Fitting a nanobody to the helical face of a DUF5667 protein

A helical surface that mixes charged, polar and aliphatic side chains poses an awkward chemical problem. A binder gains from covering the nonpolar patches, but it must compensate the neighbouring polar groups for the water they lose. The target here, a DUF5667 domain-containing protein from Candidatus Magasanikbacteria, offered such a surface, with glutamates, histidines, threonines and glutamines interspersed among leucines and other aliphatic residues. All structures and binding effects described here were predicted by computation, and none was measured in a laboratory.

Target sequence: MGFFSSLFGGGAQSAATAAAAAPLALSPAEEVKRQIETTEGELHEAHDQLEHATDPGIKSSLEALVSRKTQALTDLQEKLQHLQ

Starting nanobody sequence: QVQLVESGGGLVQAGGSLRLSCAASGRTSGIYAMGWFRQAQGKEREFVATINWIIEKTYYTNSVKGRFTISRDDATNTVYLQMNSLKPEDTAIYYCAAIVKVTSLRYSRPSDYDYWGQGTQVTVSS

Numbering runs sequentially along each chain and follows no antibody scheme. In CDR1 of the starting nanobody, G30 made a backbone hydrogen bond to target Q77, and Y32 lay against that glutamine. In CDR2, N52 hydrogen-bonded to target E40, I54 rested on target K33 and I36, and I55 met target E37. In CDR3, the S104 backbone hydrogen-bonded to target H47, and R106 leaned on the same histidine. L105 covered target E40 and L43, while Y107 lay against target E40 and H44 and hydrogen-bonded to the glutamate.

Each variant was made from, and compared with, the best design so far, called the reference. Replacements always refer to the nanobody.

1. S29Q+T103L scored about level with the starting design, which remained the reference. Position 29 in CDR1 only grazed target Q81, before and after, and the same held for position 103 in CDR3 and target T70. Neither larger side chain turned proximity into a firm contact.

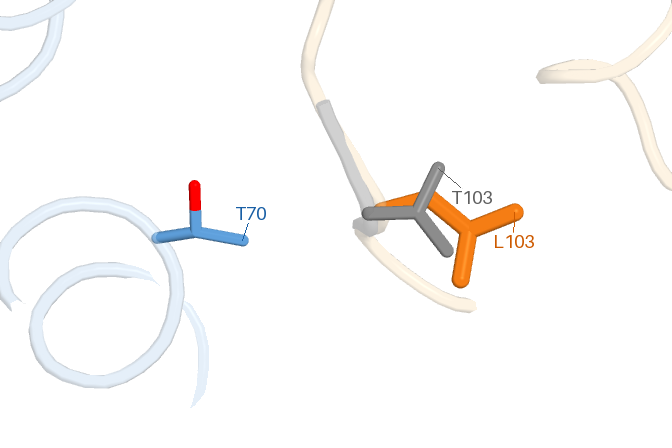
T103L beside target T70, with the old side chain in gray, the new one in orange and the target in blue. Dashes in these pictures mark polar contacts in a single prediction; the text goes by what most predictions agree on, which may be fewer bonds.

2. T103G left predicted affinity essentially unchanged and was not kept. Glycine, like threonine, made only glancing contact with target T70. In this background, the side chain appeared to contribute little.

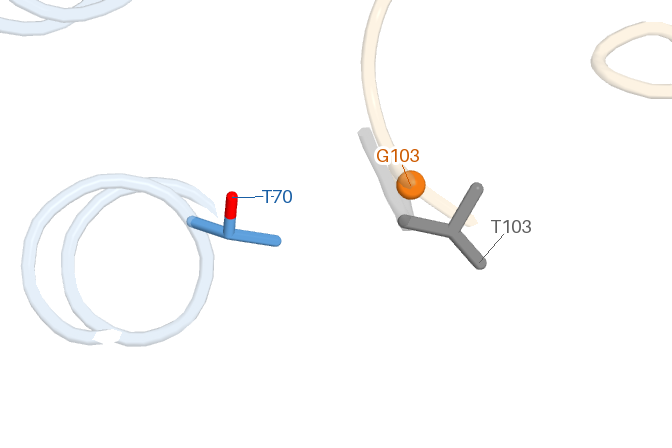
T103G beside target T70.

3. V100D+S104T was predicted to bind about as tightly as the reference and was set aside. In CDR3, aspartate gave up the faint contact of V100 with target Q77, and binder Y32 also lost its packing against that glutamine. T104 preserved the hydrogen bond to target H47, plausibly because that bond used the backbone, which serine and threonine share.

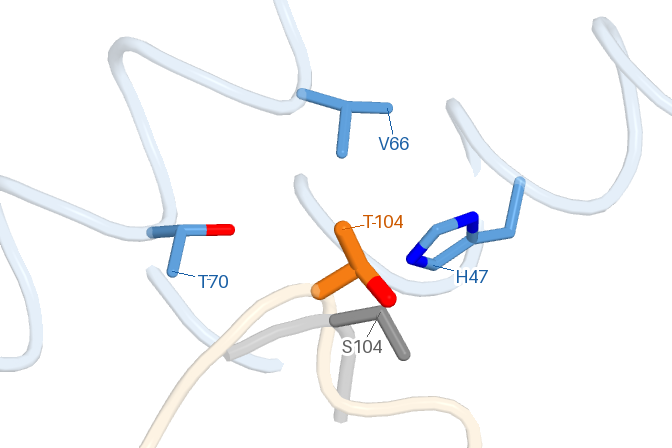
S104T with target H47, V66 and T70.

4. I31T+I55Y made no appreciable difference to predicted affinity, so the reference stood. Position 31 in CDR1 had no lasting contact with the target in either form. In CDR2, where I55 had met target E37, tyrosine spread across target I36, E37 and E40 and hydrogen-bonded to E40. The contacts alone did not explain why this broader footprint brought no gain.

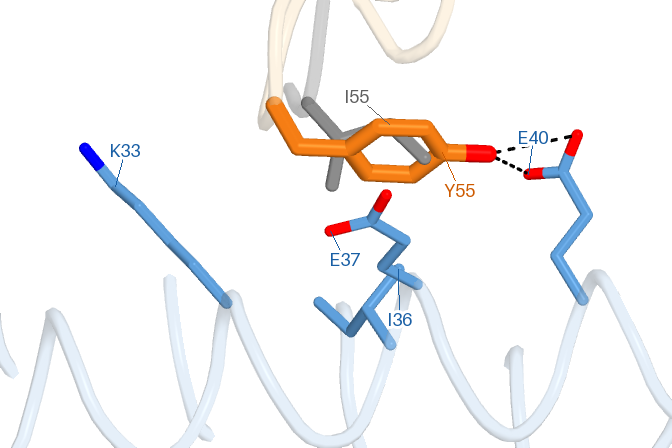
I55Y with target K33, I36, E37 and E40.

5. N52R+I54E scored far below the reference and was discarded. The variant could not be placed reliably on the target, so only the old CDR2 contacts offered clues. Arginine may have been too long for the space where N52 bonded to target E40, despite its complementary charge. Glutamate put a charge where I54 had covered target K33 and the nonpolar I36. Either replacement could have been responsible.

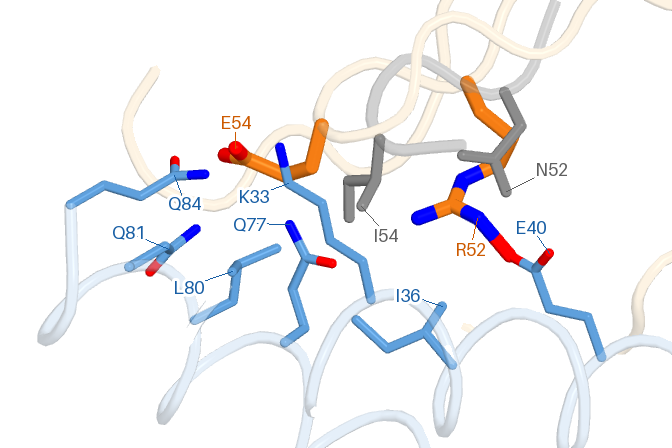
N52R+I54E with target residues including K33, I36, E40 and Q77.

6. Y59H+V102M was predicted to bind more tightly and became the reference. In CDR3, V102 had merely skimmed target T70, L73, T74 and Q77, whereas methionine settled against L73 and T74. In CDR2, Y59 had brushed target E40 and H44, and histidine brushed only E40. Elsewhere, binder I55 gained contact with target I36, while binder L105 and Y107 lost their packing against target E40 and H44, respectively. The reach of the flexible, nonpolar methionine offered a plausible explanation, but this pair did not separate the two replacements.

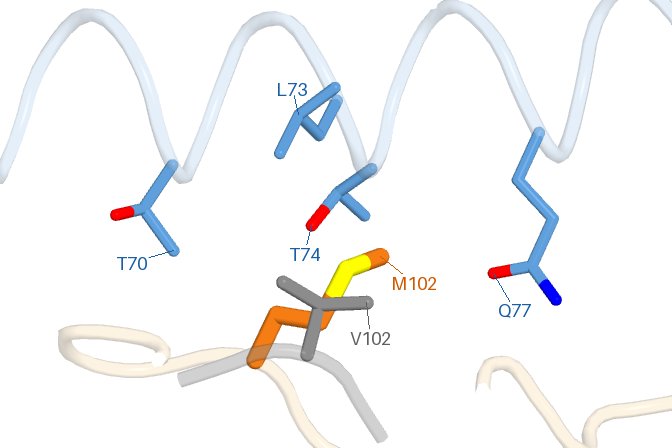
V102M with target T70, L73, T74 and Q77.

7. R106G+R109S was expected to be a much weaker binder than the new reference and was dropped. No dependable model of the complex emerged. Of these CDR3 arginines, R106 had rested against target H47, while R109 had made no persistent contact. That pointed toward position 106 without isolating it.

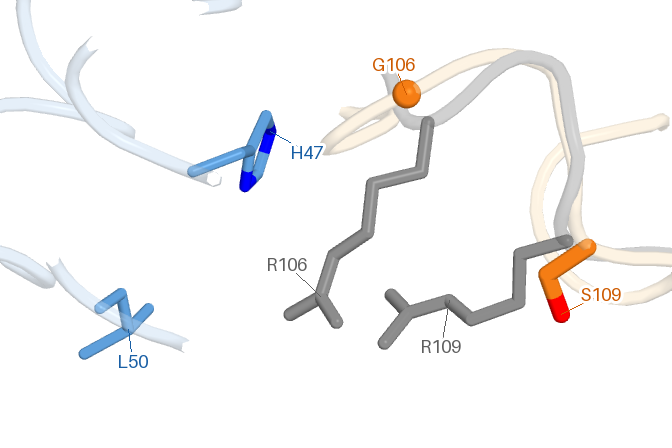
R106G+R109S laid onto the earlier design's pose, with target H47 and L50.

8. R106G alone also scored far below the reference and was not kept. Its binding mode was again unresolved, showing that this replacement was sufficient for a large predicted loss. Glycine removed the side chain that had lain against target H47, and it may also have made CDR3 too flexible to hold its shape.

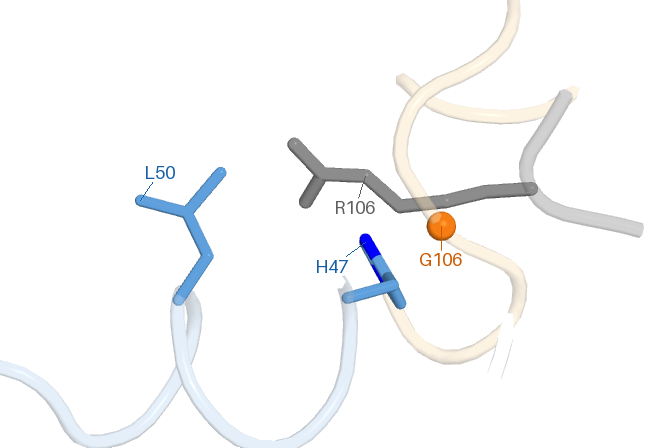
R106G with target H47 and L50.

9. T103G, now made in the Y59H+V102M background, gave a much lower predicted affinity and was rejected. In this reference, T103 made a backbone hydrogen bond to target T70, which it had only grazed at the start. The variant had no trustworthy placement. Glycine can still make backbone bonds, so the loss may have come from loosening a loop that now engaged the target differently. The tolerance seen in variant 2 did not carry over to the new background.

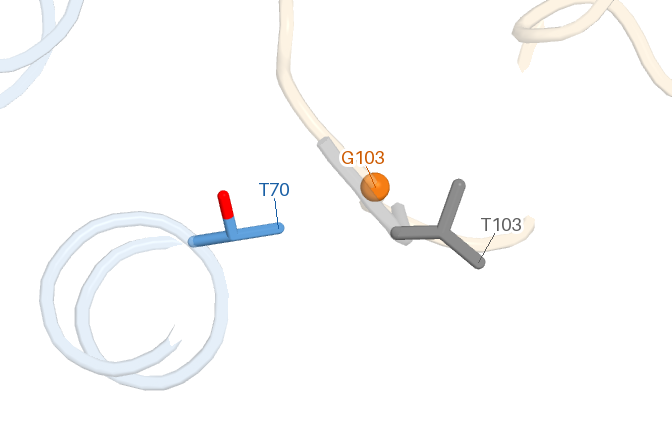
T103G laid onto the earlier design's pose, with target T70.

10. S104P was predicted to bind far more weakly, and the reference stayed. Serine had made a backbone hydrogen bond to target H47, but the proline variant yielded no convincing complex. Proline lacks an amide hydrogen and restricts backbone angles, so it may have disrupted the local geometry on which that bond depended.

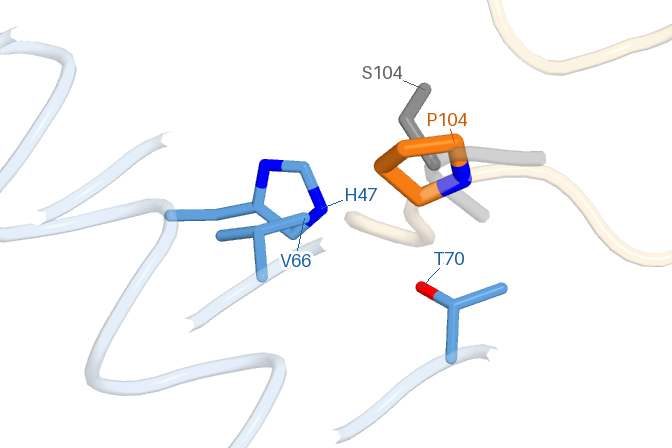
S104P with target H47, V66 and T70.

11. S104Y scored far above the reference and was carried forward with Y59H+V102M. In place of serine's backbone bond to target H47, tyrosine lay against target H47, E63 and V66. Binder L105 gained backbone hydrogen bonds to target H47 and T70, and binder Y32 gained contact with target L73. The broad aromatic ring probably bridged the helices over a surface that serine and threonine were too small to cover, and it may have helped seat the adjacent backbone.

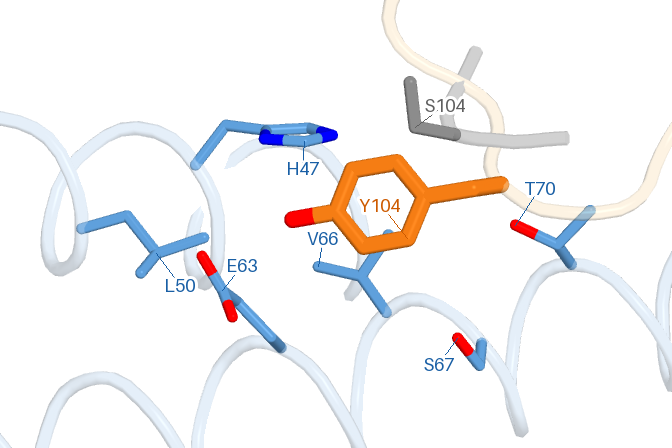
S104Y with target H47, L50, E63, V66, S67 and T70.

12. Y32W lowered predicted affinity sharply and was not adopted. In the new reference, this CDR1 tyrosine lay against target E40 and L73 and hydrogen-bonded to E40. Tryptophan kept L73 but left the glutamate, contacting target I36 and Q77 instead. Binder N52 also lost its bond to target E40, while binder K57 gained a salt bridge to it. That ion pair apparently could not substitute for the original hydrogen bonds around the carboxylate.

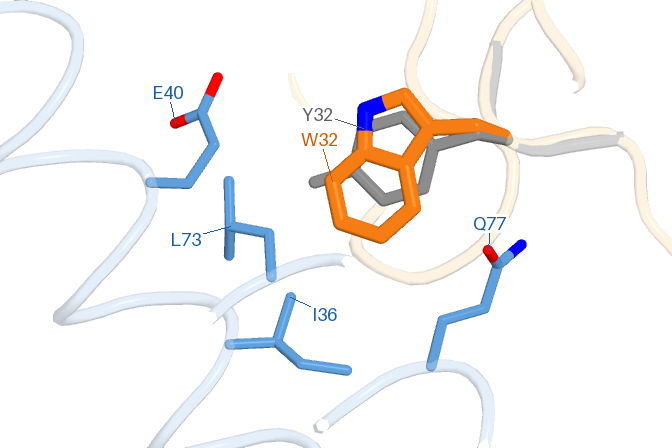
Y32W with target I36, E40, L73 and Q77, the old binder laid onto the new pose.

13. N52G+L105I was expected to be a far weaker binder and was discarded. Its position on the target remained uncertain. In CDR2, glycine removed the amide that had bonded to target E40. In CDR3, L105 had nestled against target L43 and T70 while its backbone bonded to target H47 and T70, an arrangement that isoleucine, branching closer to the backbone, might have distorted. The two effects could not be separated.

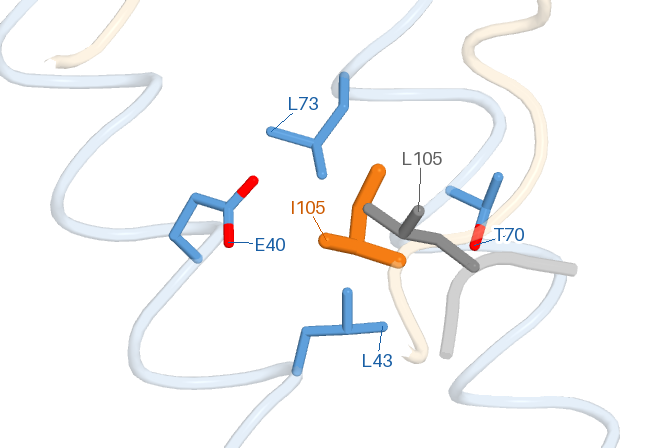
L105I laid onto the earlier design's pose, with target E40, L43, T70 and L73.

14. Y32F+Y104F scored far below the reference, which was retained. Each replacement removed a hydroxyl. F104 kept the contacts with target H47, E63 and V66, whereas F32 lost target E40 and lay against L73 and Q77. Binder N52 again lost its bond to target E40, and binder I54 left target K33. New links from binder K57 and H59 to target E40, and from the binder I31 backbone to target Q77, did not rescue the variant. The resemblance to Y32W suggested that the hydroxyl of Y32 mattered, although a contribution from position 104 could not be excluded.

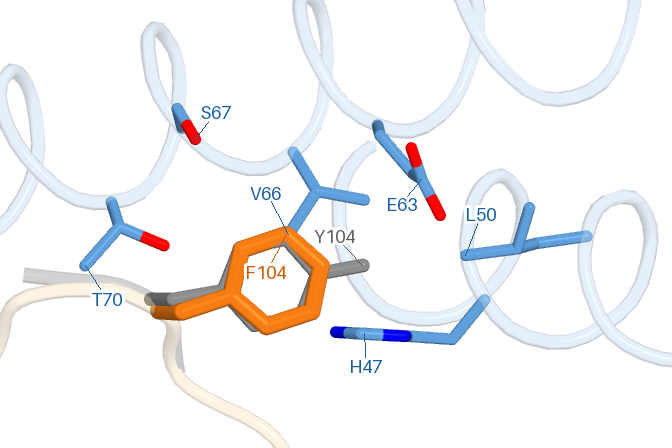
Y104F with target H47, L50, E63, V66, S67 and T70.

15. M102V, a return to the starting residue, was predicted to bind much more weakly, so methionine stayed. Valine still touched target L73 but exchanged packing against target T74 for a backbone hydrogen bond. Binder S29 lost its backbone bond to target Q81, binder Y104 lost target E63, and binder I54 shifted from target Q77 to L80. This single reversal showed the value of methionine in this background, where its length probably helped to position the wider interface.

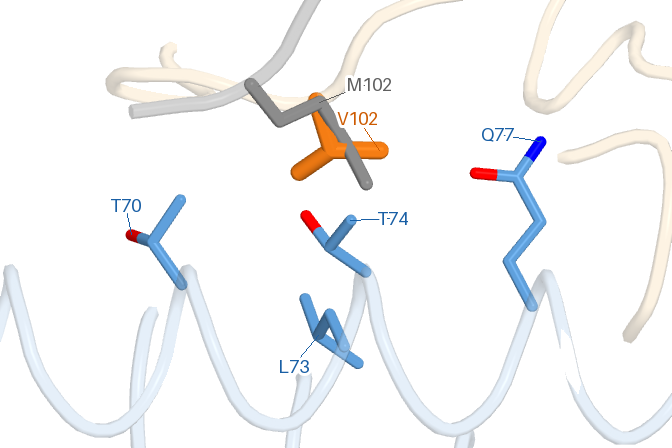
M102V with target T70, L73, T74 and Q77.

16. With Y107R, predicted affinity was far lower, and the variant was dropped. The CDR3 tyrosine had both lain against target E40 and hydrogen-bonded to it, while the arginine variant could not be modelled in a reliable orientation. Opposite charge was not enough, perhaps because the rigid ring supplied a shape and a precisely placed donor that flexible arginine could not reproduce.

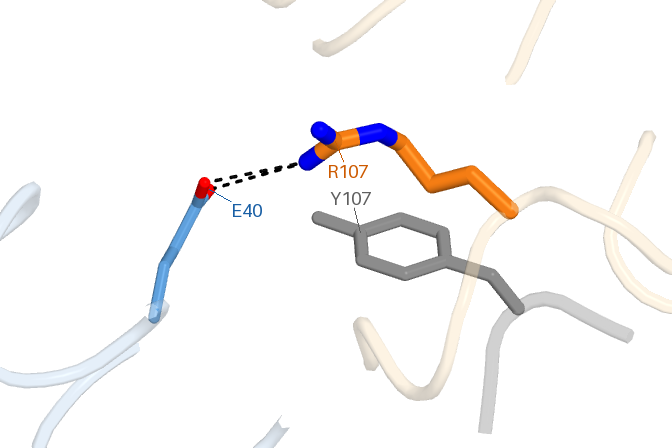
Y107R beside target E40.

17. I54D+L105G fell far below the reference and was rejected. No credible bound arrangement was found. I54 in CDR2 had covered target K33, I36 and Q77, and L105 in CDR3 had covered target L43 and T70. Both replacements removed nonpolar surface from the interface, a likely cause of the loss, though the share of each was unknown.

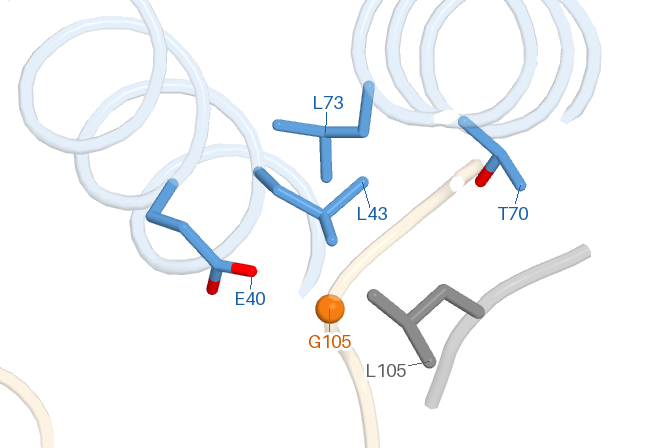
L105G laid onto the earlier design's pose, with target E40, L43, T70 and L73.

18. Y104I was expected to be a much weaker binder and was not kept. Tyrosine had spanned target H47, E63 and V66, whereas the isoleucine variant had no well-defined placement. Hydrophobicity alone seemed insufficient here, probably because a short, branched side chain lacks the reach and flat face of the ring.

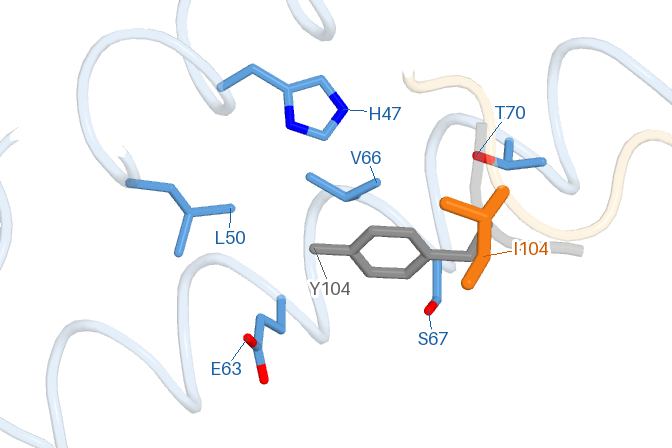
Y104I laid onto the earlier design's pose, with target residues including H47, E63 and V66.

19. R106T scored about the same as the reference and did not displace it. Threonine rested against target H47 as arginine had, although binder Y104 lost its contact with that histidine. Set beside R106G, this suggested that position 106 needed a side chain to meet the histidine or restrain the loop, but did not need a positive charge.

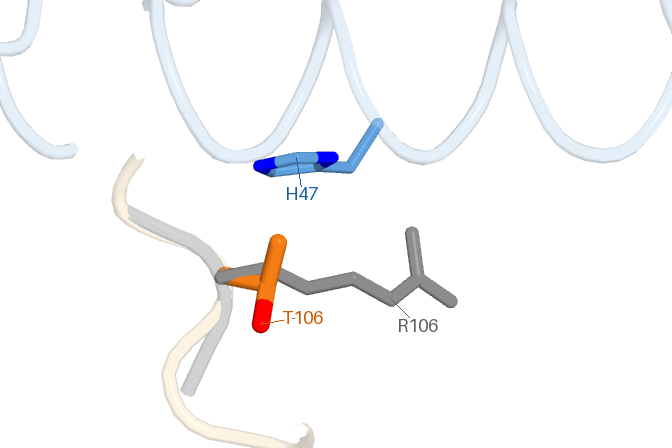
R106T beside target H47.

The best design overall was variant 11, which carried Y59H+V102M+S104Y. It was predicted to bind far more tightly than the starting nanobody, and its interface was modelled with confidence.

Final sequence: QVQLVESGGGLVQAGGSLRLSCAASGRTSGIYAMGWFRQAQGKEREFVATINWIIEKTHYTNSVKGRFTISRDDATNTVYLQMNSLKPEDTAIYYCAAIVKMTYLRYSRPSDYDYWGQGTQVTVSS

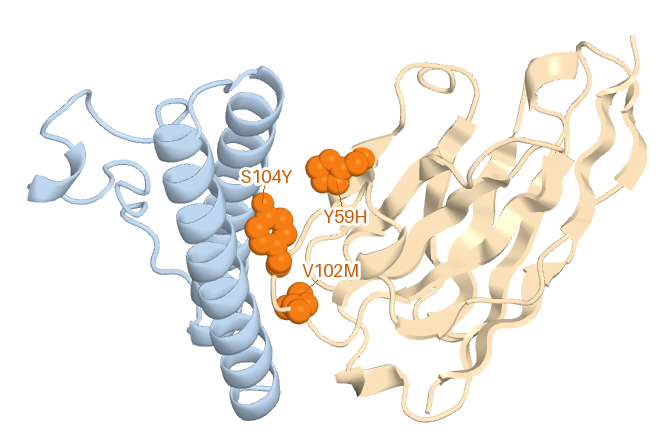
The whole final complex, with the target in pale blue, the nanobody in pale orange and the side chains of Y59H+V102M+S104Y as orange spheres.

Taken together, the predictions favored a CDR3 with enough reach to cover the helical face. The clearest preferences were tyrosine at 104, across target H47, E63 and V66, and the long, nonpolar methionine at 102, against target L73 and T74. Around target E40, they favored the neutral hydrogen-bond donors Y32, N52 and Y107. Aliphatic residues completed the interface, with L105 on target L43 and T70, and I54 and I55 around target I36. The evidence for N52, I54 and L105 came only from paired replacements, and H59 was never tested alone. Position 106 accepted either arginine or threonine against target H47, and position 55 tolerated tyrosine in an early pair.

The predictions argued against glycine at 106, glycine at 103 once that backbone had engaged the target, proline or isoleucine at 104, and a return to valine at 102. They also disfavored tryptophan at 32, variants that placed an acid at 54, and those that traded a neutral partner of target E40 for arginine. On this surface, modelled binding appeared to depend more on side-chain shape, a steady loop and well-placed hydrogen bonds than on matching charges.